# Nanobody designs against CutA

The target was the divalent-cation tolerance protein CutA from Thermococcus sp.

Target sequence: MEMILVYTTFPDMETARRIVGELVKKRIIACANLREHDALYIENGDVVEREEIGALIKTEVGKWKELKEEIRRMHPYKTPLLMRIDVDRVNHEYIEWMEKVLG

Starting nanobody, numbered sequentially along the chain: QVQLQESGGGLVQAGGSLRLSCAAAGRTISDFMMGWFRQAPGKEREFVGTMQPYDGNTYYADSVKGRFIISRDNAKNTVYLQMNSLKPEDTAVYYCAALDVSRRTRKALTYWGQGTQVTVSS

In silico complex, binder last:
Amino acid sequence: MEMILVYTTFPDMETARRIVGELVKKRIIACANLREHDALYIENGDVVEREEIGALIKTEVGKWKELKEEIRRMHPYKTPLLMRIDVDRVNHEYIEWMEKVLG
Amino acid sequence: QVQLQESGGGLVQAGGSLRLSCAAAGRTISDFMMGWFRQAPGKEREFVGTMQPYDGNTYYADSVKGRFIISRDNAKNTVYLQMNSLKPEDTAVYYCAALDVSRRTRKALTYWGQGTQVTVSS
């Protein structure tokens, strides 16, 4: 198993919990960490702040295609961020746990 | 702000069909991810389905997939839930929800209707 992290964001916690919950139930992801954060960016020449939910998803490389497809179907944004980070090393006990939960 | 009004609930026999409407006023439904939720007595509110604002793609809970269809009429600013092959387990108060995806505000807001009762008798 090759572990990957996938980062995406949601507009609010209820949406994040619902979509992530579905992904866990379908065994597409092993788990996700959900955190509130402020997003700062330029809009009309000004720095604006928006509250969002960051989701750090933990899964394996074989689930990547299915994860992308499910996010496209469920995510409220037309073009949500989906950033994949390949994990070089992880403790083997965590991989064993992930193999159990991903089936 | 957007105001949502559900209608079309009622009593129906198992195996029957019912169409719910959610009329929106104040803002266009294209600013929102529109959704349907339901709450049976003594249970938590559960997700039924959503429609993406831009392309109209729908996503449904497994319990209703293949039986319920979300659609919309932009000219009437209204979203529908067509419920087919109804079961007693579908008995609940059904709520329309609008999640504001326009990023106009610091915090994304969800607006809720007052709900409409659906009762499916065996």
């Amino acid at each position: 198993m090759e572990m990957i992290l996938v980062y995406t964001t949601f507009p609010d916690m209820e949406t994040a919990r619902r979509i992530v919950g579905e992904l866990v139930k379908k065994r597409i992801i092993a788990c996700a960490n959900l955190r509130e954060h402020d997003a700062l960016y330029i809009e009309n020449g000004d720095v604006v702040e928006r509250e969002e939910i960051g989701a750090l998803i933990k899964t394996e490389v074989g689930k990547w295609k299915e994860l992308k497809e499910e996010i496209r179907r469920m995510h409220p944004y037309k073009t949500p961020l989906l950033m994949r980070i390949d994990v070089d090393r992880v403790n083997h006990e965590y991989i064993e746990w992930m193999e159990k939960v991903l089936g | 702000q957007v105001q949502l009004q559900e209608s079309g609930g009622g009593l129906v026999q198992a195996g029957g069909s019912l169409r719910l409407s959610c009329a929106a006023a104040g803002r266009t439904i294209s600013d929102f991810m529109m959704g349907w939720f339901r709450q049976a007595p003594g249970k938590e509110r559960e997700f039924v389905g959503t429609m993406q604002p831009y392309d109209g793609n729908t996503y449904y809970a497994d319990s209703v997939k293949g039986r319920f269809i979300i659609s919309r009429d932009n000219a009437k600013n209204t979203v529908y839930l067509q419920m087919n092959s109804l079961k007693p387990e579908d008995t609940a108060v059904y709520y329309c929800a609008a999640l504001d995806v326009s990023r106009r505000t610091r915090k994304a807001l969800t607006y809720w209707g007052q709900g409409t009762q659906v009762t499916v008798s065996s």

All structures and binding outcomes here were predicted by computer, not measured.

## CDR2 and CDR3 contacts

The starting nanobody served as the first template. Once Y to P at position 54, Y to I at position 59 and K to E at position 107 were introduced, it became a far weaker binder in the prediction, and the changes were dropped. In the template, Y54 lay against target K78, Y59 hydrogen-bonded to target E22 and K26, and K107 formed a salt bridge with target E51. The variant could not be placed reliably. Removing two aromatic rings and putting an acid beside E51 could each have hurt.

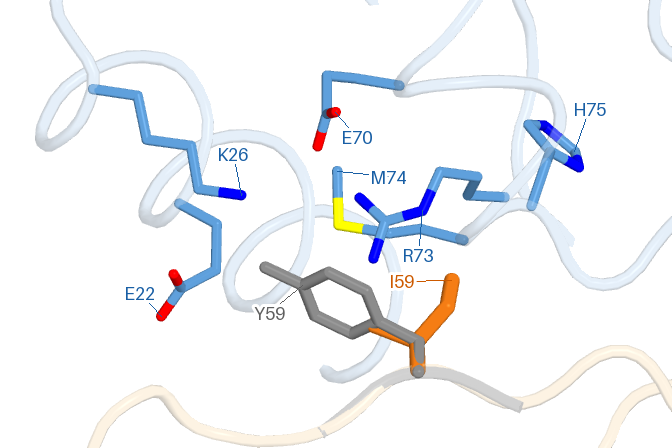
Y to I at position 59, overlaid on the template's pose near target E22, K26, R73 and M74, with the old side chain gray, the new one orange and target residues blue. The close-ups each come from a single predicted structure, whose polar contacts are dashed; the text goes by what most predictions agree on, which may be fewer bonds.

Scoring A to V at position 108, in CDR3, suggested much poorer binding, so the alanine stayed. Its methyl group had rested on P11 in a target loop, and with valine the model found no convincing complex. There was probably too little room for a branched side chain.

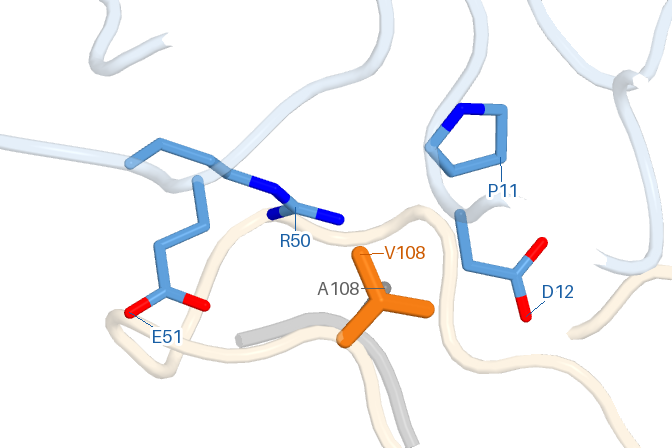
A to V at position 108, with target P11, D12, R50 and E51.

The next design combined R to S at position 103, R to F at position 104 and T to S at position 105. Its predicted affinity was seemingly lower than the template's, and it was set aside. R103 had made a salt bridge with target E52, packed against Y77 and hydrogen-bonded to R50 through its backbone, whereas serine only grazed R50. The new F104 reached target E43, and position 105 remained marginal. The contacts lost at 103 may have outweighed that gain, though no change was isolated.

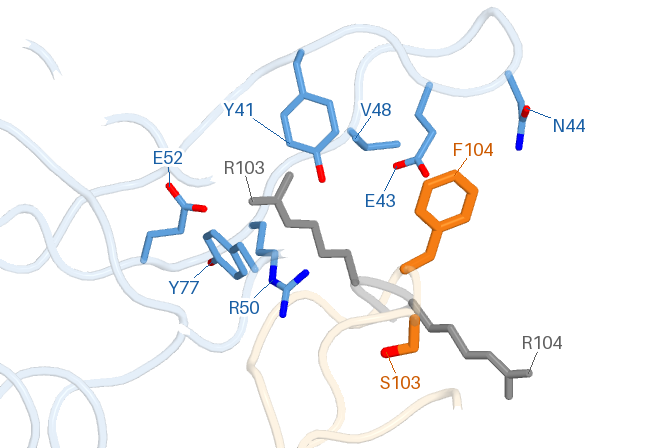
R to S at position 103 and R to F at position 104, with target E43, R50, E52 and Y77.

When the binder took on R to K at position 103 alone, its predicted engagement was preserved, and the template kept arginine. Lysine retained the backbone bond to target R50 and the packing on Y77, but not the salt bridge with E52. Binder Y59 also lost its bond to target K26, and binder L99 its contact with target P76. These interactions appeared dispensable.

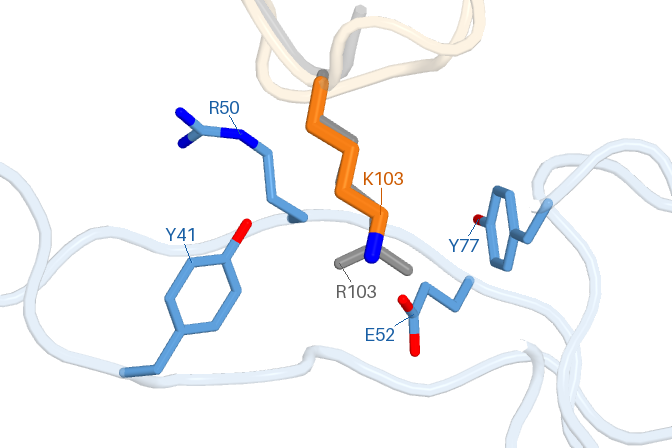
R to K at position 103, with target Y41, R50, E52 and Y77.

Once T to S at position 58 was introduced in CDR2, the nanobody was predicted to bind more tightly, and this design became the template. Threonine had made no steady contact, and serine only brushed target R73. Binder Y54 gained a hydrogen bond to the backbone of target H75, while the binder's contacts from Y59 to K26, L99 to P76 and R103 to Y77 disappeared. Losing a methyl group may have let CDR2 settle differently, but the local contacts did not explain the gain.

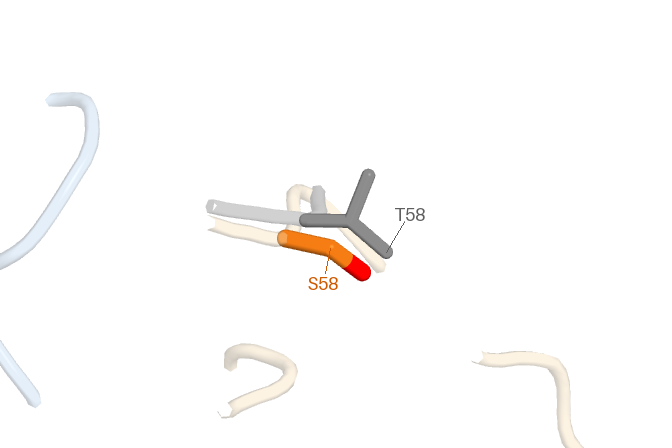
T to S at position 58, with no target residue close enough to draw.

## CDR3 and the target's strands

Scoring Y to D at position 54, R to K at position 103 and T to P at position 105 together suggested far poorer binding, and none was kept. Y54 had packed on target Y77 and K78 and bonded to the backbone of H75 and Y77. Binder residues 103 and 105 had both made backbone bonds to target R50. No dependable pose emerged for the variant. Since K103 had been tolerated earlier, the likelier causes were the missing ring at 54 or the proline at 105, which has no backbone NH to donate.

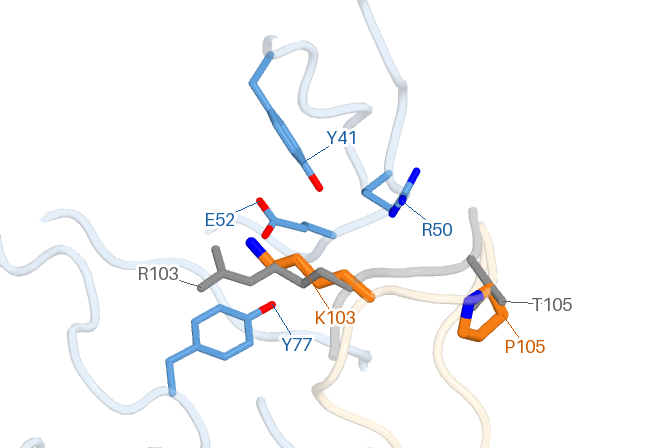
R to K at position 103 and T to P at position 105, with target Y41, R50, E52 and Y77.

A design with M to N at position 33, R to P at position 103 and T to L at position 105 seemingly had higher computed affinity, and it became the template. In CDR1, N33 kept methionine's packing on target P76 and added a hydrogen bond to its backbone. P103 traded the backbone bond to target R50 for one to Y41 and packed against Y41 and E43, while L105 only skimmed E49 and R50.

Elsewhere, binder V101 gained contact with target P11 and a backbone bond to R50, binder N57 met target R73, and binder Y54 lost its bonds to the H75 and Y77 backbone. Proline may have stiffened CDR3 in a shape that suited the strands, but the gain belonged to the three changes together.

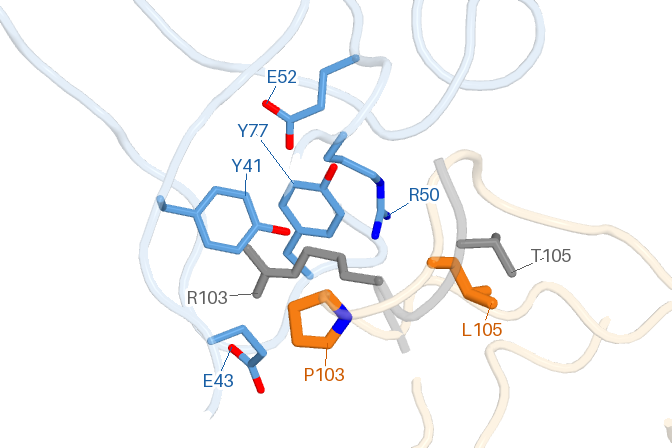
R to P at position 103 and T to L at position 105, with target Y41, E43, R50, E52 and Y77.

With K to I at position 107, the binder's engagement was expected to be impaired, so lysine remained. It had made only light contact with target R50 and E51. Isoleucine packed on E51, and binder N57 lost touch with target R73. A flexible, positive side chain probably suited this acidic neighbor better than a branched hydrocarbon did.

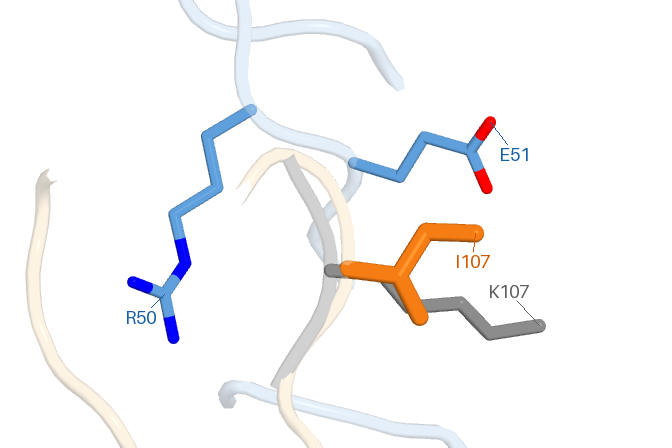
K to I at position 107, with target R50 and E51.

Once L to W at position 105 was introduced, the design became a much weaker binder in the model and was discarded. Both side chains merely grazed target E49 and R50, so the losses lay next door. Binder P103 no longer bonded to or packed on target Y41, and binder R104 lost a bond to the backbone of target E43. The bulky indole probably displaced the tip of CDR3.

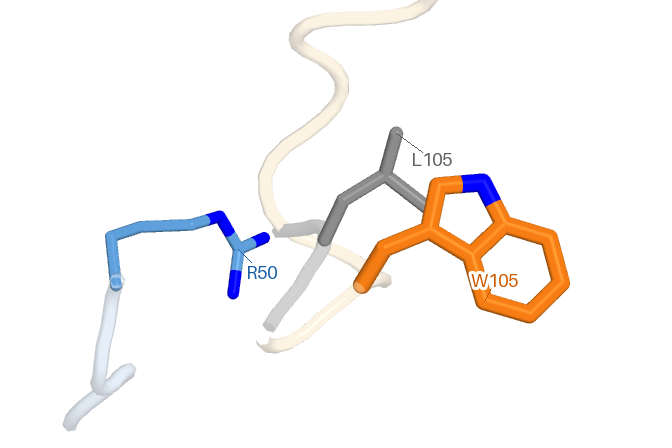
L to W at position 105, with target R50.

Scoring V to I at position 101 suggested poorer binding, and valine was retained. Isoleucine made the same contacts, packing on target P11 and Y77 with a backbone bond to R50. Binder Y54 regained its bonds to the target's H75 and Y77 backbone, but binder R104 let go of target E43 and binder N57 of target R73. One extra carbon in a snug site may have shifted the whole nanobody.

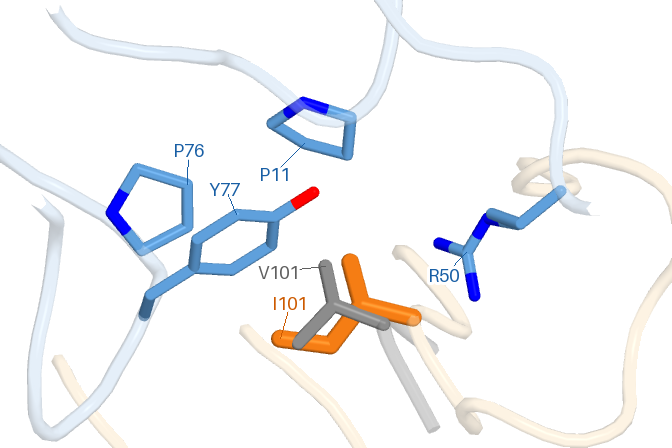
V to I at position 101, with target P11, R50, P76 and Y77.

Another design carried V to R at position 101, S to T at position 102 and A to G at position 108. Its predicted affinity was seemingly far below the template's, and it went no further. V101 and A108 had both leaned on target P11, and V101 and S102 had made backbone bonds to target R50. The model could not settle on a pose for the variant. Arginine may have been too large and charged for the site, and glycine removed a packing methyl, but their effects could not be separated.

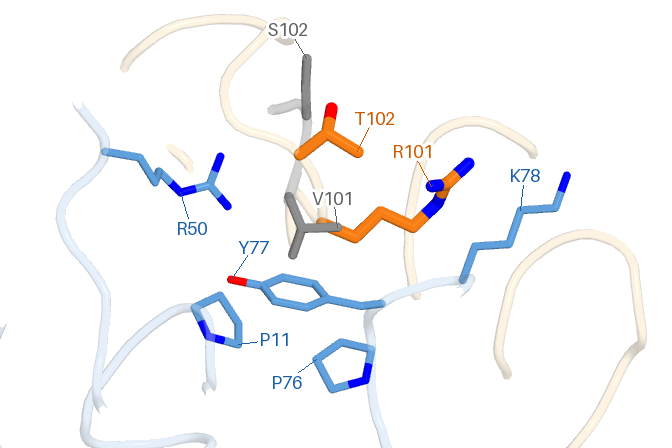
V to R at position 101 and S to T at position 102, overlaid on the template's pose with target P11, R50, P76, Y77 and K78.

## The target's helices and the loop at P76

When the binder took on T to M at position 50, in CDR2, its predicted engagement was enhanced, and this design became the template. Threonine had had no steady partner, while the longer methionine just reached R18 on a target helix. Binder D55 gained a salt bridge with target R72, and binder R104 lost its bond to the backbone of target E43. Methionine may have filled spare space and adjusted how CDR2 sat, since its direct contact was slight.

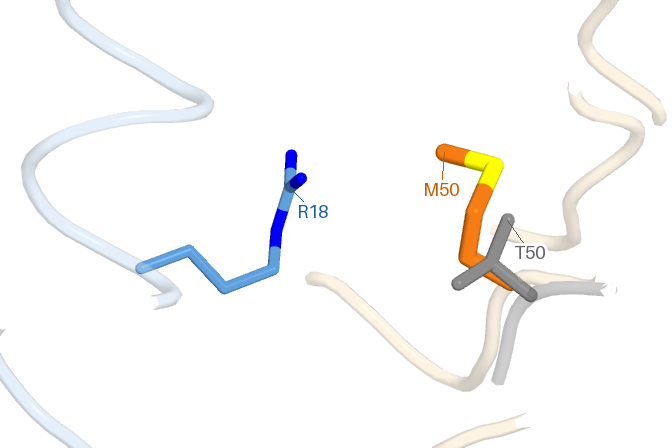
T to M at position 50, with target R18.

Once N to S at position 57 was introduced, the nanobody was predicted to be neither tighter nor weaker, and asparagine stayed. Both residues packed against target R73, so either small polar side chain seemed adequate.

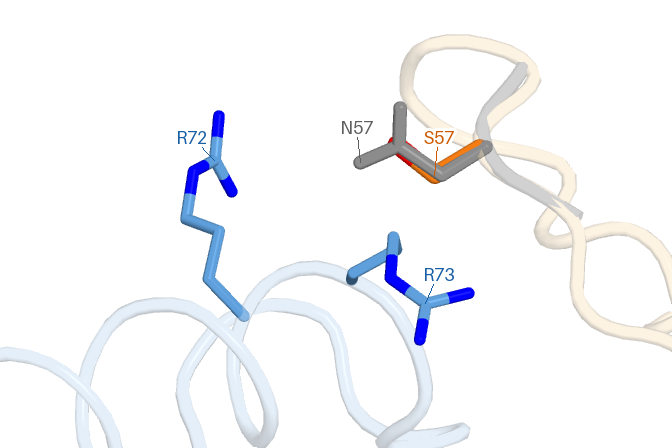
N to S at position 57, with target R72 and R73.

Scoring Y to I at position 59, this time alone, suggested far poorer binding, and tyrosine was kept. In this template it hydrogen-bonded to target R18 and packed against R18, I19 and M74. Isoleucine held only M74. New contacts from binder F37 to target E14, and a salt bridge from binder R104 to target E43, did not compensate. The ring's reach and its hydroxyl were probably what let this position span both helices.

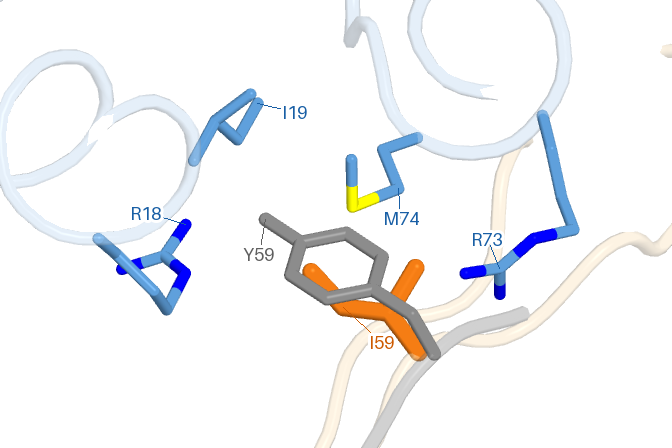
Y to I at position 59, with target R18, I19, R73 and M74.

The design with N to A at position 33 seemingly had lower computed affinity than the template and was not kept. Asparagine had packed on target P76 and bonded to its backbone, whereas alanine hardly reached it. Binder Q52 and L99 picked up packing on target M74 and P76, respectively, but the salt bridge from binder D55 to target R72 vanished. The result suggested that N33 had contributed to the earlier triple change, although it did not separate the hydrogen bond from the packing.

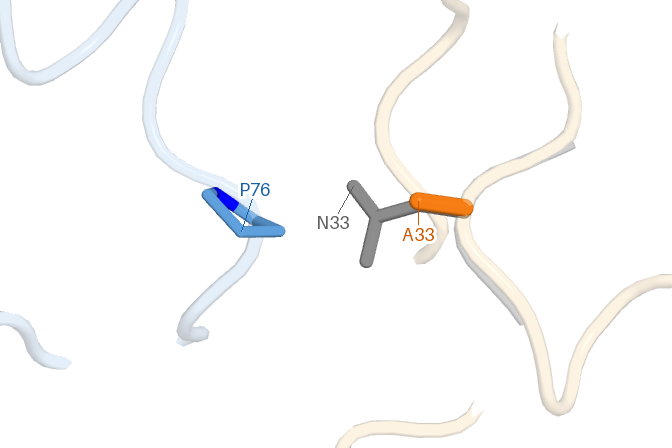
N to A at position 33, with target P76.

With Q to N at position 52, engagement was expected to be preserved, and the template was unchanged. Glutamine had hydrogen-bonded to the backbone of target R72, R73 and H75, while the shorter asparagine only brushed R73. The contacts did not explain why this loss cost so little.

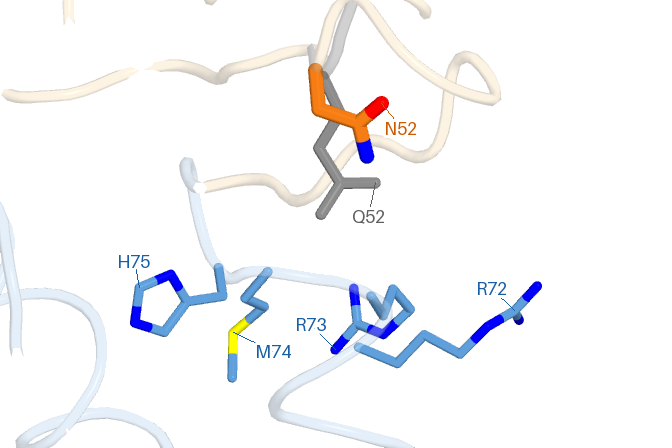
Q to N at position 52, with target R72, R73, M74 and H75.

Once Y to F at position 54 was introduced, the predicted binding was neither tighter nor weaker, and tyrosine stayed. Phenylalanine gave up the bonds to the backbone of target H75 and Y77 but still lay against P76, Y77 and K78. The ring therefore seemed to matter more than the hydroxyl, consistent with the poor predictions for the designs that included proline or aspartate here.

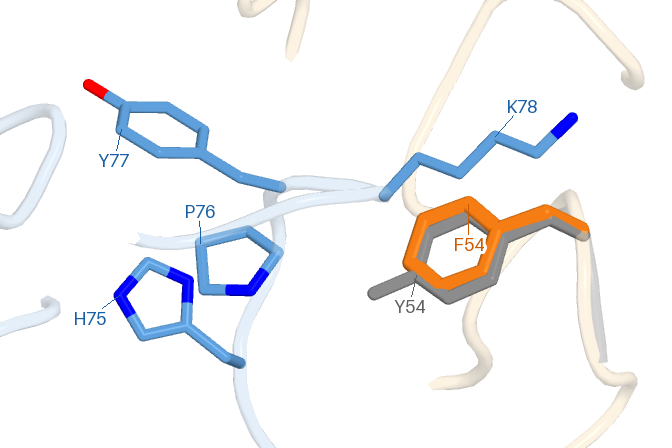
Y to F at position 54, with target H75, P76, Y77 and K78.

## Edges of the interface

Scoring R to L at position 104 suggested unchanged binding, and arginine was retained. Both side chains packed on target E43, which implied that the aliphatic part of arginine did the work and its charge added little.

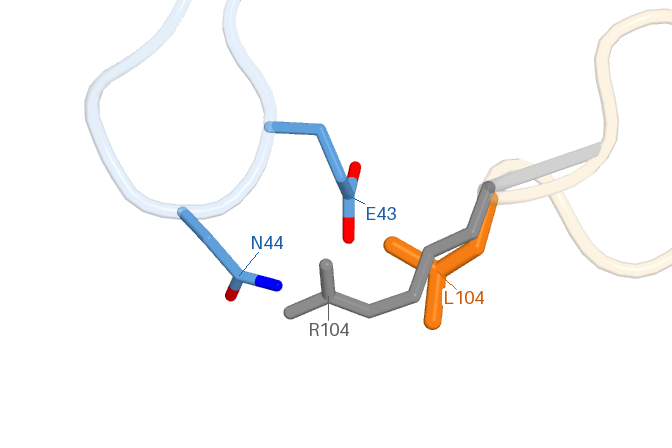
R to L at position 104, with target E43 and N44.

A design with I to V at position 29, N to S at position 57 and L to Q at position 109 seemingly matched the template in predicted affinity and was not adopted. Positions 29 and 109 had no steady contact before or after. S57 touched target R73 more lightly than asparagine had, and binder Y54 gained a bond to the backbone of target K78. The changes probably lay too far toward the periphery to matter.

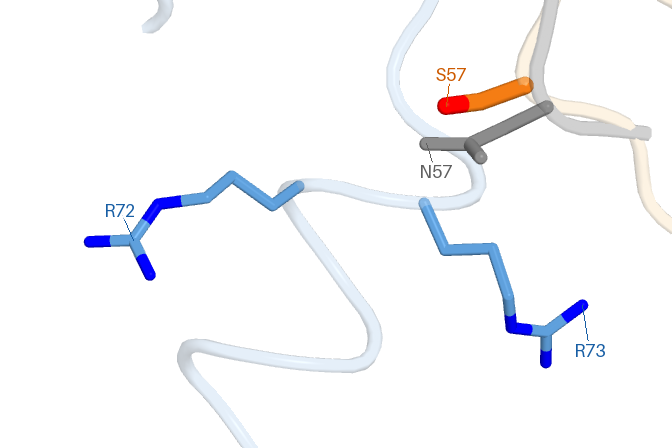
N to S at position 57, with target R72 and R73.

## What the predictions favored

The best design carried M to N at position 33, T to M at position 50, T to S at position 58, R to P at position 103 and T to L at position 105. It was predicted to bind far better than the starting nanobody, with a confidently modelled interface.

Best design: QVQLQESGGGLVQAGGSLRLSCAAAGRTISDFNMGWFRQAPGKEREFVGMMQPYDGNSYYADSVKGRFIISRDNAKNTVYLQMNSLKPEDTAVYYCAALDVSPRLRKALTYWGQGTQVTVSS

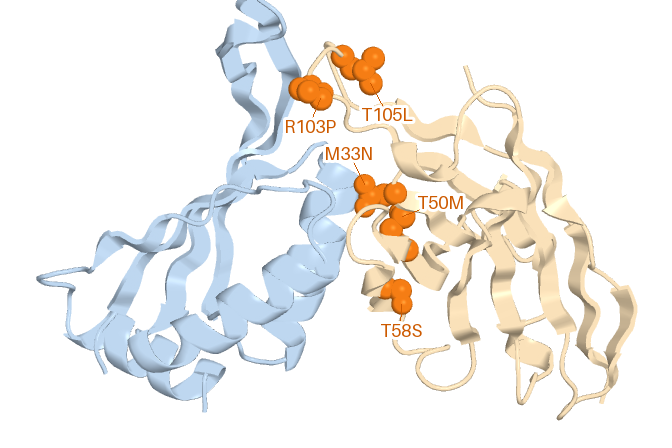
The final complex, with the target pale blue, the binder pale orange and the side chains that differ from the start as orange spheres.

Along the target's helices and the loop at P76, the predictions favored tyrosine at binder position 59, spanning target R18, I19 and M74, and an aromatic ring at 54, lying on target P76 to K78. They also favored asparagine at 33, within reach of the P76 backbone, and methionine at 50 and serine at 58, whose benefits seemed largely indirect.

In CDR3, they favored compact nonpolar side chains against target P11, namely valine at 101 and alanine at 108, with backbone hydrogen bonds to the strand at R50 and E51. Lysine was preferred to isoleucine at 107, beside target E51. Proline at 103, against target Y41, and leucine at 105 were supported only as part of a combination. Positions 52, 57 and 104 tolerated the alternatives tried singly.

The predictions argued against extra bulk at 101, 105 or 108, against trimming 33 to alanine, and against replacing the ring at 59 with isoleucine. Overall, this target appeared to reward close fit and backbone pairing more than charge at the tip of CDR3.